Side-chain swaps in an antibody Fv against SdhE

The target was SdhE from Sphingomonadales, an assembly factor that helps attach FAD to succinate dehydrogenase. The site on it spanned helices and neighbouring loops, with charged side chains lying beside hydrophobic ones.

Target sequence: MNDNDSPAHRLARMKFRAWHRGTREADYMIGCFFDTRHAGWDAAALDWFERLLEEDDVDIMAWALGTQPVPAAFEGPEMDAMRRLDYVDIPR

Starting Fv: VH: QVQLVQSGAEVKKPGSSVKVSCKASGYSFRVLAIHWVRQAPGQGLEWMGEIFIAIGDTDYNQRFKGRVTITADESTSTAYMELSSLRSEDTAVYYCARYDYSEGVPKLIWGQGTLVTVSS VL: DIVMTQTPLSLSVTPGQPASISCRSSQSLDDDYSPTKLHWYLQKPGQSPQLLIYEVSNRLSGVPDRFSGSGSGTDFTLKISRVEAEDVGVYYCMQDSRDSLTFGQGTKLEIK

Predicted complex (target, then binder):
Amino acid sequence: MNDNDSPAHRLARMKFRAWHRGTREADYMIGCFFDTRHAGWDAAALDWFERLLEEDDVDIMAWALGTQPVPAAFEGPEMDAMRRLDYVDIPR
Amino acid sequence: QVQLVQSGAEVKKPGSSVKVSCKASGYSFRVLAIHWVRQAPGQGLEWMGEIFIAIGDTDYNQRFKGRVTITADESTSTAYMELSSLRSEDTAVYYCARYDYSEGVPKLIWGQGTLVTVSS
Amino acid sequence: DIVMTQTPLSLSVTPGQPASISCRSSQSLDDDYSPTKLHWYLQKPGQSPQLLIYEVSNRLSGVPDRFSGSGSGTDFTLKISRVEAEDVGVYYCMQDSRDSLTFGQGTKLEIK
């Protein structure tokens, strides 16, 4: 735990990491999820997402798209929300 | 398992356009992006662009600037690539591709390819 | 954007001998926050490209252990410890970071 991190710095780092996955597809999936949902997250959900950011994009993408089962460590309402994919559907 | 099935081979004259289709079959058209890659005879692979199906955004290789248009029709699970102002150098096999993400690897799944021949 | 340069462009190898293919990117592919997105594909005659090695050094399931990948920054290598007849084809390095997919020019491997 970084005792020197402010809540604002933590959120800024999470936002940066969510949008800098290294492919545009993963950026959109993970970045849009963070941007649309983090304001409603409690501490456990923020911790969950911060752990998710440490995982490989191909795994995160597979879990969210349903091509691999979600590991027990990441199961829960946040992953269920990520799998709905309604946060990447920008109206046209 | 998802498969990408492309439209058939085409012969075109210089100056015309071609529109190649790529239909996702099998599971679902839930991927975020479809990529287009071409390969001229005896040459390497050249990325042309992509479309993000859920968002509707496109991104193009600048080398094709103004000549390539990529679209999608979600209702038919089909992506399209249109290349205009064709030249003989555009003779190539055109592939669509998408990431599978199964098995936890960044693996592209390729369509069977569409030969486009541009000749007078 | 990122240019991928392969050497050699052609390689003729006696069966059972090793082969080595180099790939250089025009800018570093390293990133503090994600795996290095450098991959190796094999395109056998008449086929679409097949993934062999992903993220520098990981073999796809079913790829023989005589294939190995290594490297970092701008310099990457694919090695085949003992070339076999079924290894014939064109090998591509590919990066899929940031802005686009970029392939090397390809290295044609032939048996002599």

All structures and binding effects described here were predicted by computation, and none was measured. H: and L: mark the antibody's heavy and light chains, and residues without a prefix belong to the target. Numbering runs sequentially along each chain and follows no antibody scheme. Each step made a swap in the working design, the best variant up to that point, and was compared with it.

1. H:L32Y, in CDR-H1, was predicted to bind far more weakly. The leucine had rested against E25, on a target helix. The tyrosine variant could not be placed reliably, so crowding by the larger ring was only a possible explanation. Leucine stayed.

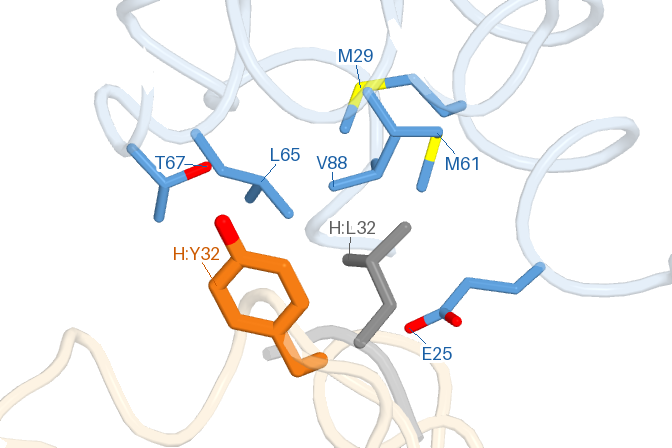
H:L32Y laid onto the earlier design's pose, with the old side chain in gray, the new one in orange and target residues including E25, M61 and L65 in blue. In every panel, a dashed line is a polar contact in that particular model; only those that persist from model to model count as bonds in the text.

2. H:D57Y, in CDR-H2, left predicted binding about the same. The aspartate's hydrogen bond to Y28 gave way to a tyrosine that hydrogen-bonded to R24 and lay against I90. Elsewhere, contacts with L85 and V88 appeared, while H:I55 left Y28 and backbone hydrogen bonds from H:A33 and L:R98 were lost. Gains and losses may have cancelled, and the swap was not kept.

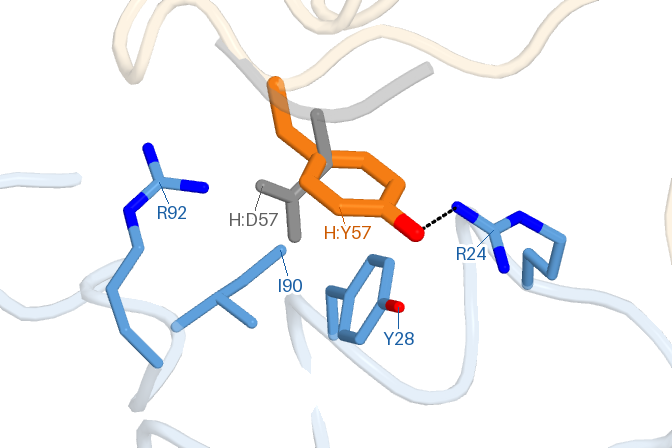
H:D57Y with target residues R24, Y28, I90 and R92.

3. With H:L32K, the Fv was predicted to bind far more weakly. A lysine might seem a natural partner for E25, which the leucine touched, but no dependable structure emerged to show such a pair. The position may need a compact nonpolar group more than a complementary charge. The swap was dropped.

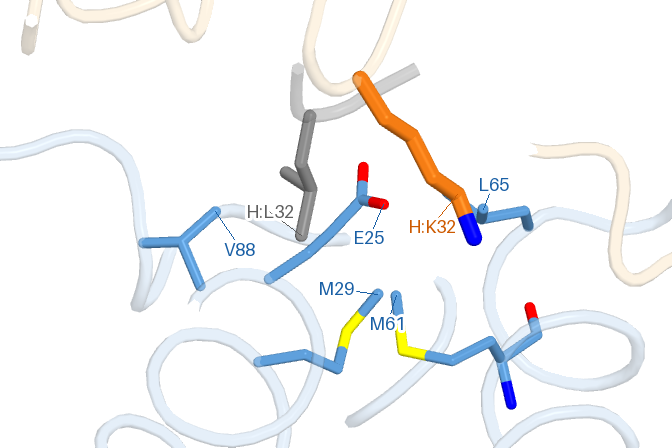
H:L32K laid onto the earlier design's pose, among E25, M29, M61, L65 and V88.

4. The CDR-H3 variant H:S102E was predicted to bind more tightly. Serine had packed against the loop residue T67, whereas glutamate only grazed T67 and Q68. H:V31 gained contact with V88, and the backbone hydrogen bond between L:R98 and G22 disappeared. These contacts did not clearly explain the improvement. The variant became the working design.

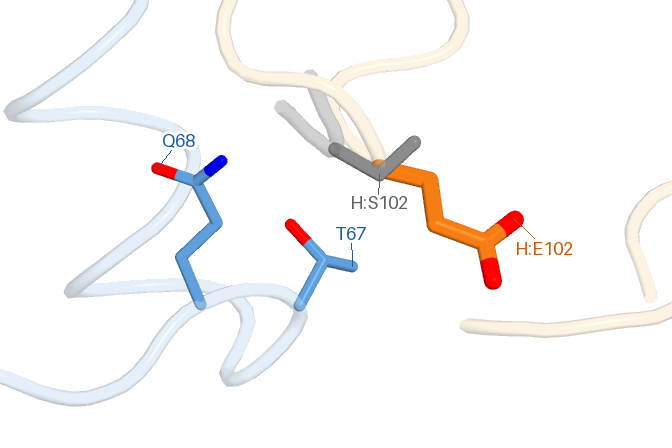
H:S102E beside T67 and Q68.

5. H:P106Y, also in CDR-H3, made little difference to predicted binding. Tyrosine preserved the proline's contact with V58 and reached T23 as well. Covering more surface here was apparently not enough, and the swap was set aside.

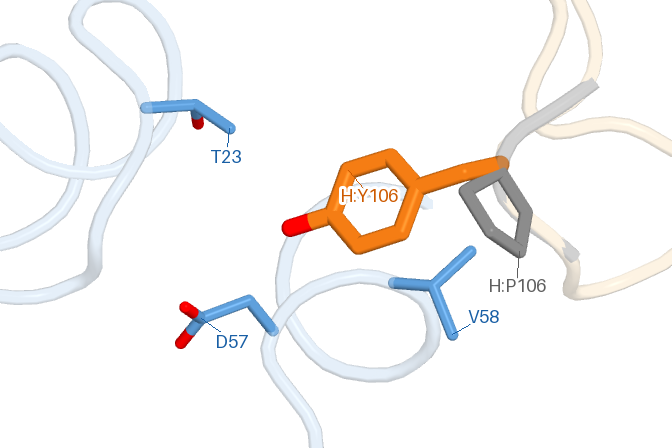
H:P106Y with target residues T23, D57 and V58.

6. After L:Y33W, in CDR-L1, the Fv was predicted to bind about as tightly as before. Either ring lay against R17, suggesting that the larger one merely did the same job, and H:F52 lost its contact with R24. Tyrosine was retained.

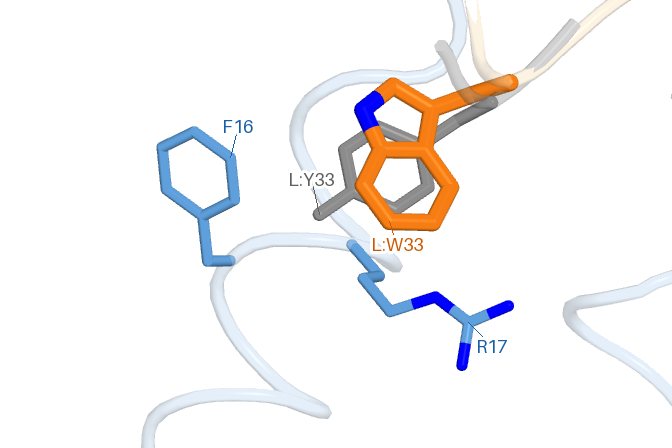
L:Y33W beside F16 and R17.

7. H:P106R was predicted to bind more tightly. Where proline had touched V58, arginine lay along T23 and formed a salt bridge with E25. H:E102 also settled against T67, although the H:D57 hydrogen bond to Y28 and the H:D59 salt bridge with R24 were lost. Tyrosine at this position had reached T23 without benefit, so the new charge pair was the likelier source of the gain. The swap joined H:S102E in the working design.

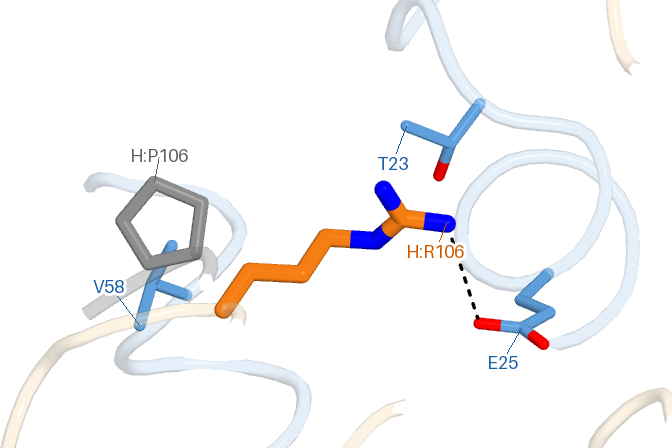
H:P106R with T23, E25 and V58.

8. Predicted binding held steady with H:I55Y, in CDR-H2. Like isoleucine, the tyrosine leaned on Y28, and it added contact with V88 and a backbone hydrogen bond to R92. H:D57 also regained its bond to Y28. The richer set of contacts brought no evident advantage, and isoleucine stayed.

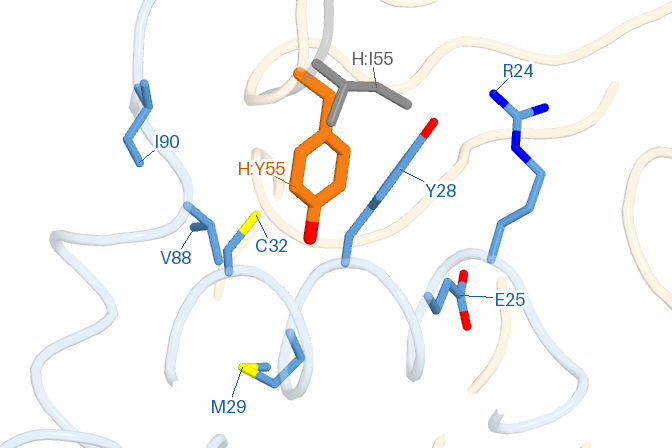
H:I55Y among target residues including R24, Y28, V88 and I90.

9. H:Y101L, in CDR-H3, was predicted to bind more weakly. Tyrosine had covered the helical patch of V58, M61, A62 and L65, with a hydrogen bond to E25 and a backbone hydrogen bond to T67. Leucine kept only the M61 contact. It probably lacked both the breadth to span the patch and a polar group for E25, so being hydrophobic did not suffice. The swap was rejected.

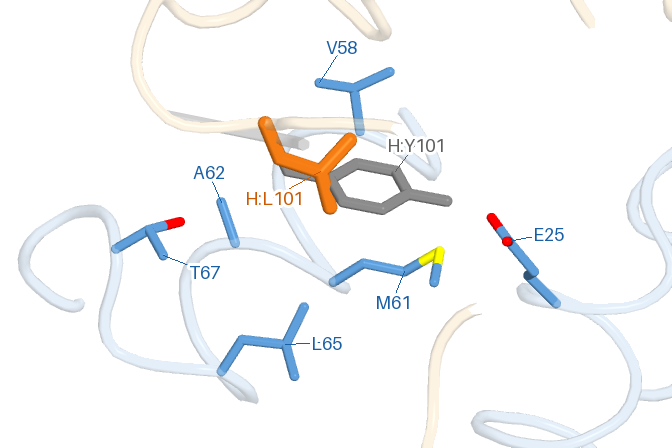
H:Y101L with E25, V58, M61, A62, L65 and T67.

10. With H:S28G, in CDR-H1, the design was predicted to bind more tightly. Serine had only brushed L85, glycine only brushed L65, and a salt bridge between H:R30 and D89 was lost. The contacts did not account for the gain, though glycine's backbone freedom may have let the loop sit more comfortably. This swap was carried forward.

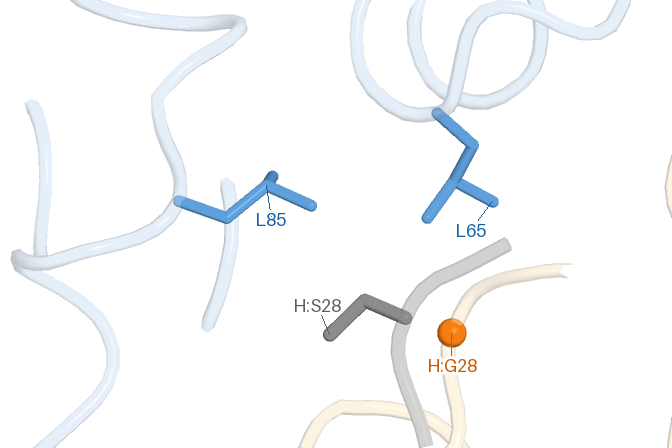
H:S28G with L65 and L85.

11. L:V56A, in CDR-L2, had no clear effect on predicted binding. Neither valine nor the smaller alanine made lasting contact with the target, which fitted the neutral result. The working design was unchanged.

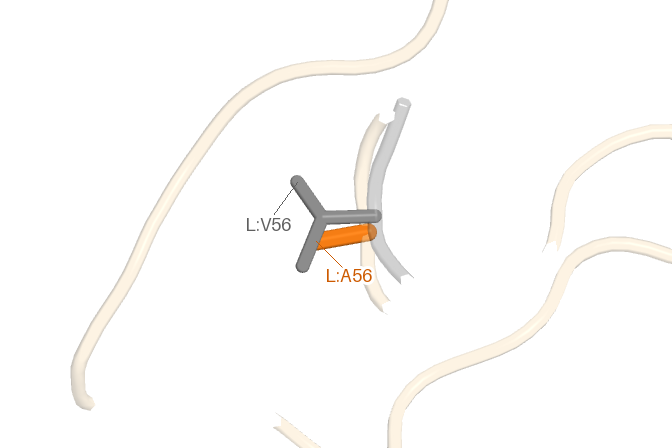
L:V56A, with no target residue near enough to be drawn.

12. The CDR-L3 variant L:S97K was predicted to bind about as well as the working design. Serine had no consistent partner on the target, and lysine only skimmed G22. The added charge found no target acid to pair with, and the swap was left out.

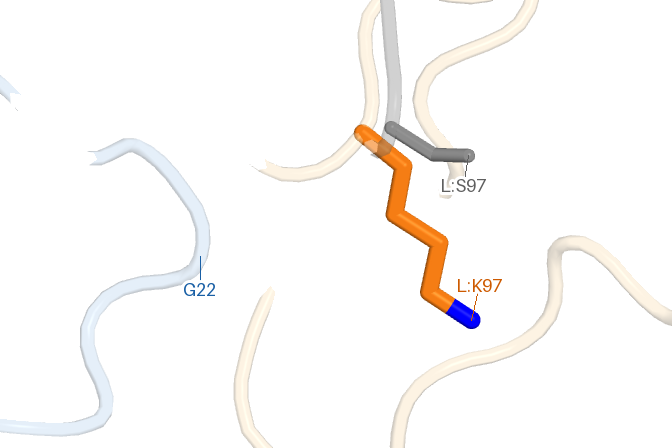
L:S97K near G22.

13. H:L32W was predicted to bind far more weakly. By now the leucine touched both E25 and L65. Tryptophan kept only L65, and H:Y101 lost its own contact with that residue, while H:D57 gained one with R24. Together with the tyrosine and lysine results, this suggested a snug space that suited leucine but not longer or bulkier side chains. Leucine again stayed.

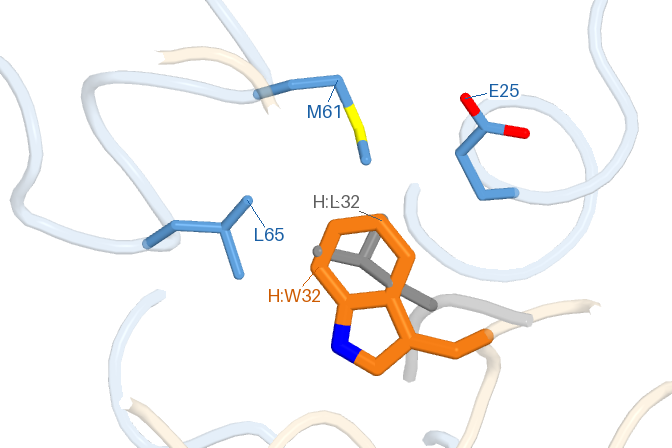
H:L32W with E25, M61 and L65.

14. L:K37Y, in CDR-L1, left predicted affinity roughly level. Lysine had been resting on T23. Tyrosine kept that contact, extended to G22 and hydrogen-bonded to the R21 backbone, and the H:R30 salt bridge with D89 returned. Extra contact with this target loop seemed to count for little, and the swap was not adopted.

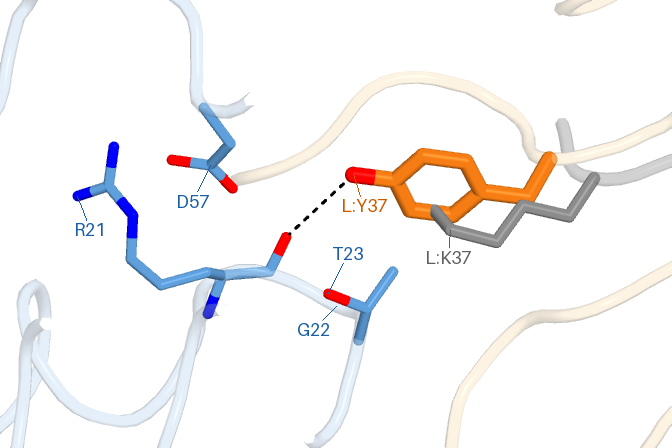
L:K37Y with target residues R21, G22, T23 and D57.

15. For L:D99Y, in CDR-L3, predicted binding was essentially unchanged. Aspartate had scarcely reached R24, whereas tyrosine lay across T23, R24, D27 and Y28 and hydrogen-bonded to D27. H:E50 also gained packing against R24. The contacts did not reveal why this broader footprint failed to help, and aspartate was retained.

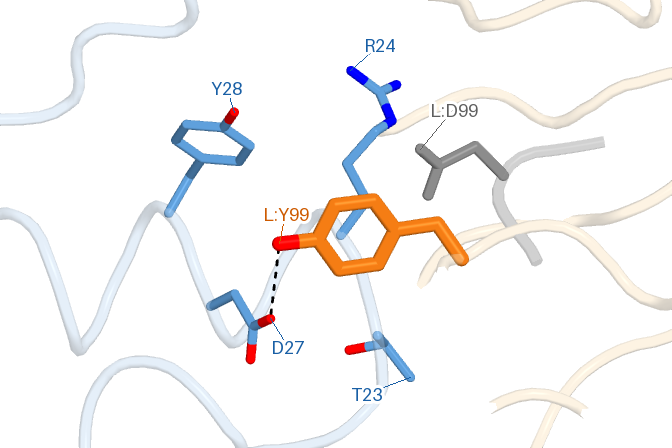
L:D99Y with T23, R24, D27 and Y28.

16. L:K37Q was predicted to bind about as tightly as the working design. Glutamine sat against T23 as lysine had. Since tyrosine was tolerated too, a positive charge appeared unnecessary here. The swap was not taken up.

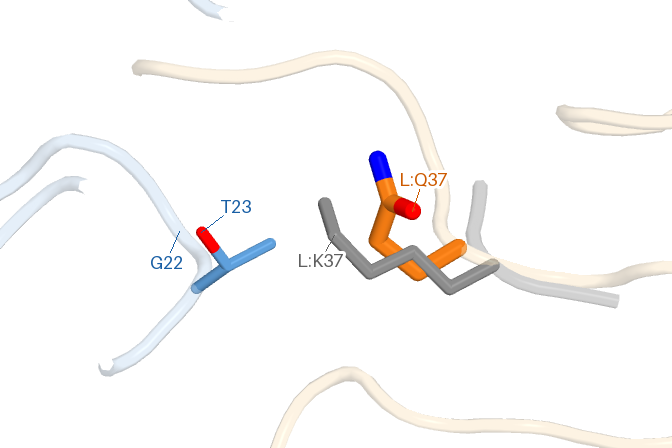
L:K37Q beside G22 and T23.

17. With H:Y101R, the Fv was predicted to bind far more weakly. Arginine replaced the hydrogen bond to E25 with a salt bridge and kept M61, L65 and the backbone bond to T67, but it lost V58 and A62. The binding pose shifted, and L:Y33 came away from F16. As with leucine, incomplete coverage of the hydrophobic patch was a likely cause, perhaps worsened by placing a charge against it. Tyrosine stayed.

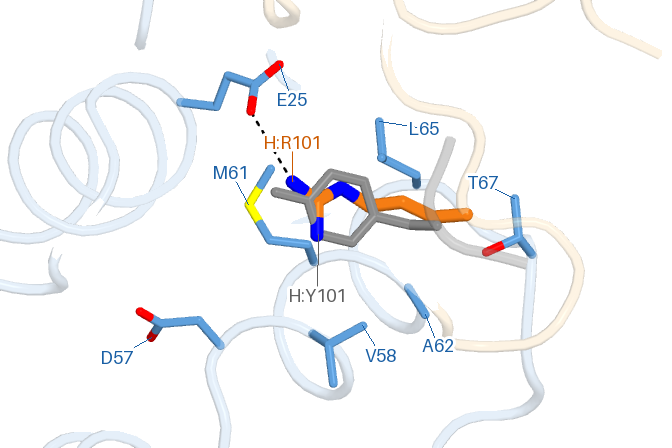
H:Y101R among target residues including E25, V58, M61, A62 and L65.

The best design of the series was H:S28G+H:S102E+H:P106R. It was predicted to bind far more tightly than the starting Fv, and its interface was modelled with confidence.

Final Fv: VH: QVQLVQSGAEVKKPGSSVKVSCKASGYGFRVLAIHWVRQAPGQGLEWMGEIFIAIGDTDYNQRFKGRVTITADESTSTAYMELSSLRSEDTAVYYCARYDYEEGVRKLIWGQGTLVTVSS VL: DIVMTQTPLSLSVTPGQPASISCRSSQSLDDDYSPTKLHWYLQKPGQSPQLLIYEVSNRLSGVPDRFSGSGSGTDFTLKISRVEAEDVGVYYCMQDSRDSLTFGQGTKLEIK

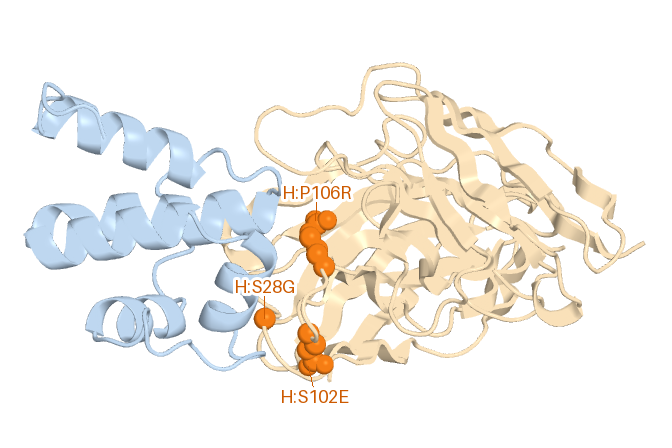
The whole final complex, with the target in pale blue, the Fv in pale orange and the side chains that differ from the start as orange spheres.

Against this target, the predictions favored a heavy chain gathered around E25 and the hydrophobic patch beside it. They preferred tyrosine at H:101, to span V58, M61, A62 and L65 while hydrogen-bonding to E25; leucine at H:32, to fit against E25 and L65; and arginine at H:106, to pair with the charge of E25. Glycine at H:28 and glutamate at H:102 were also favored, for less clear reasons. In the final model, H:E50 and H:D57 supplied acidic partners for R24, while H:V31, H:F52, H:A54 and H:I55 offered nonpolar surface to the region around Y28, V88 and I90. Of these, only H:55 and H:57 were varied, and both tolerated tyrosine.

The predictions argued against large rings or lysine at H:32, and against giving up the ring at H:101. A positive charge near E25 was favored at H:106 but strongly disfavored at those two positions, so its placement mattered. The light-chain swaps that were tried, and tyrosines that simply added contacts, left predicted binding about where it was.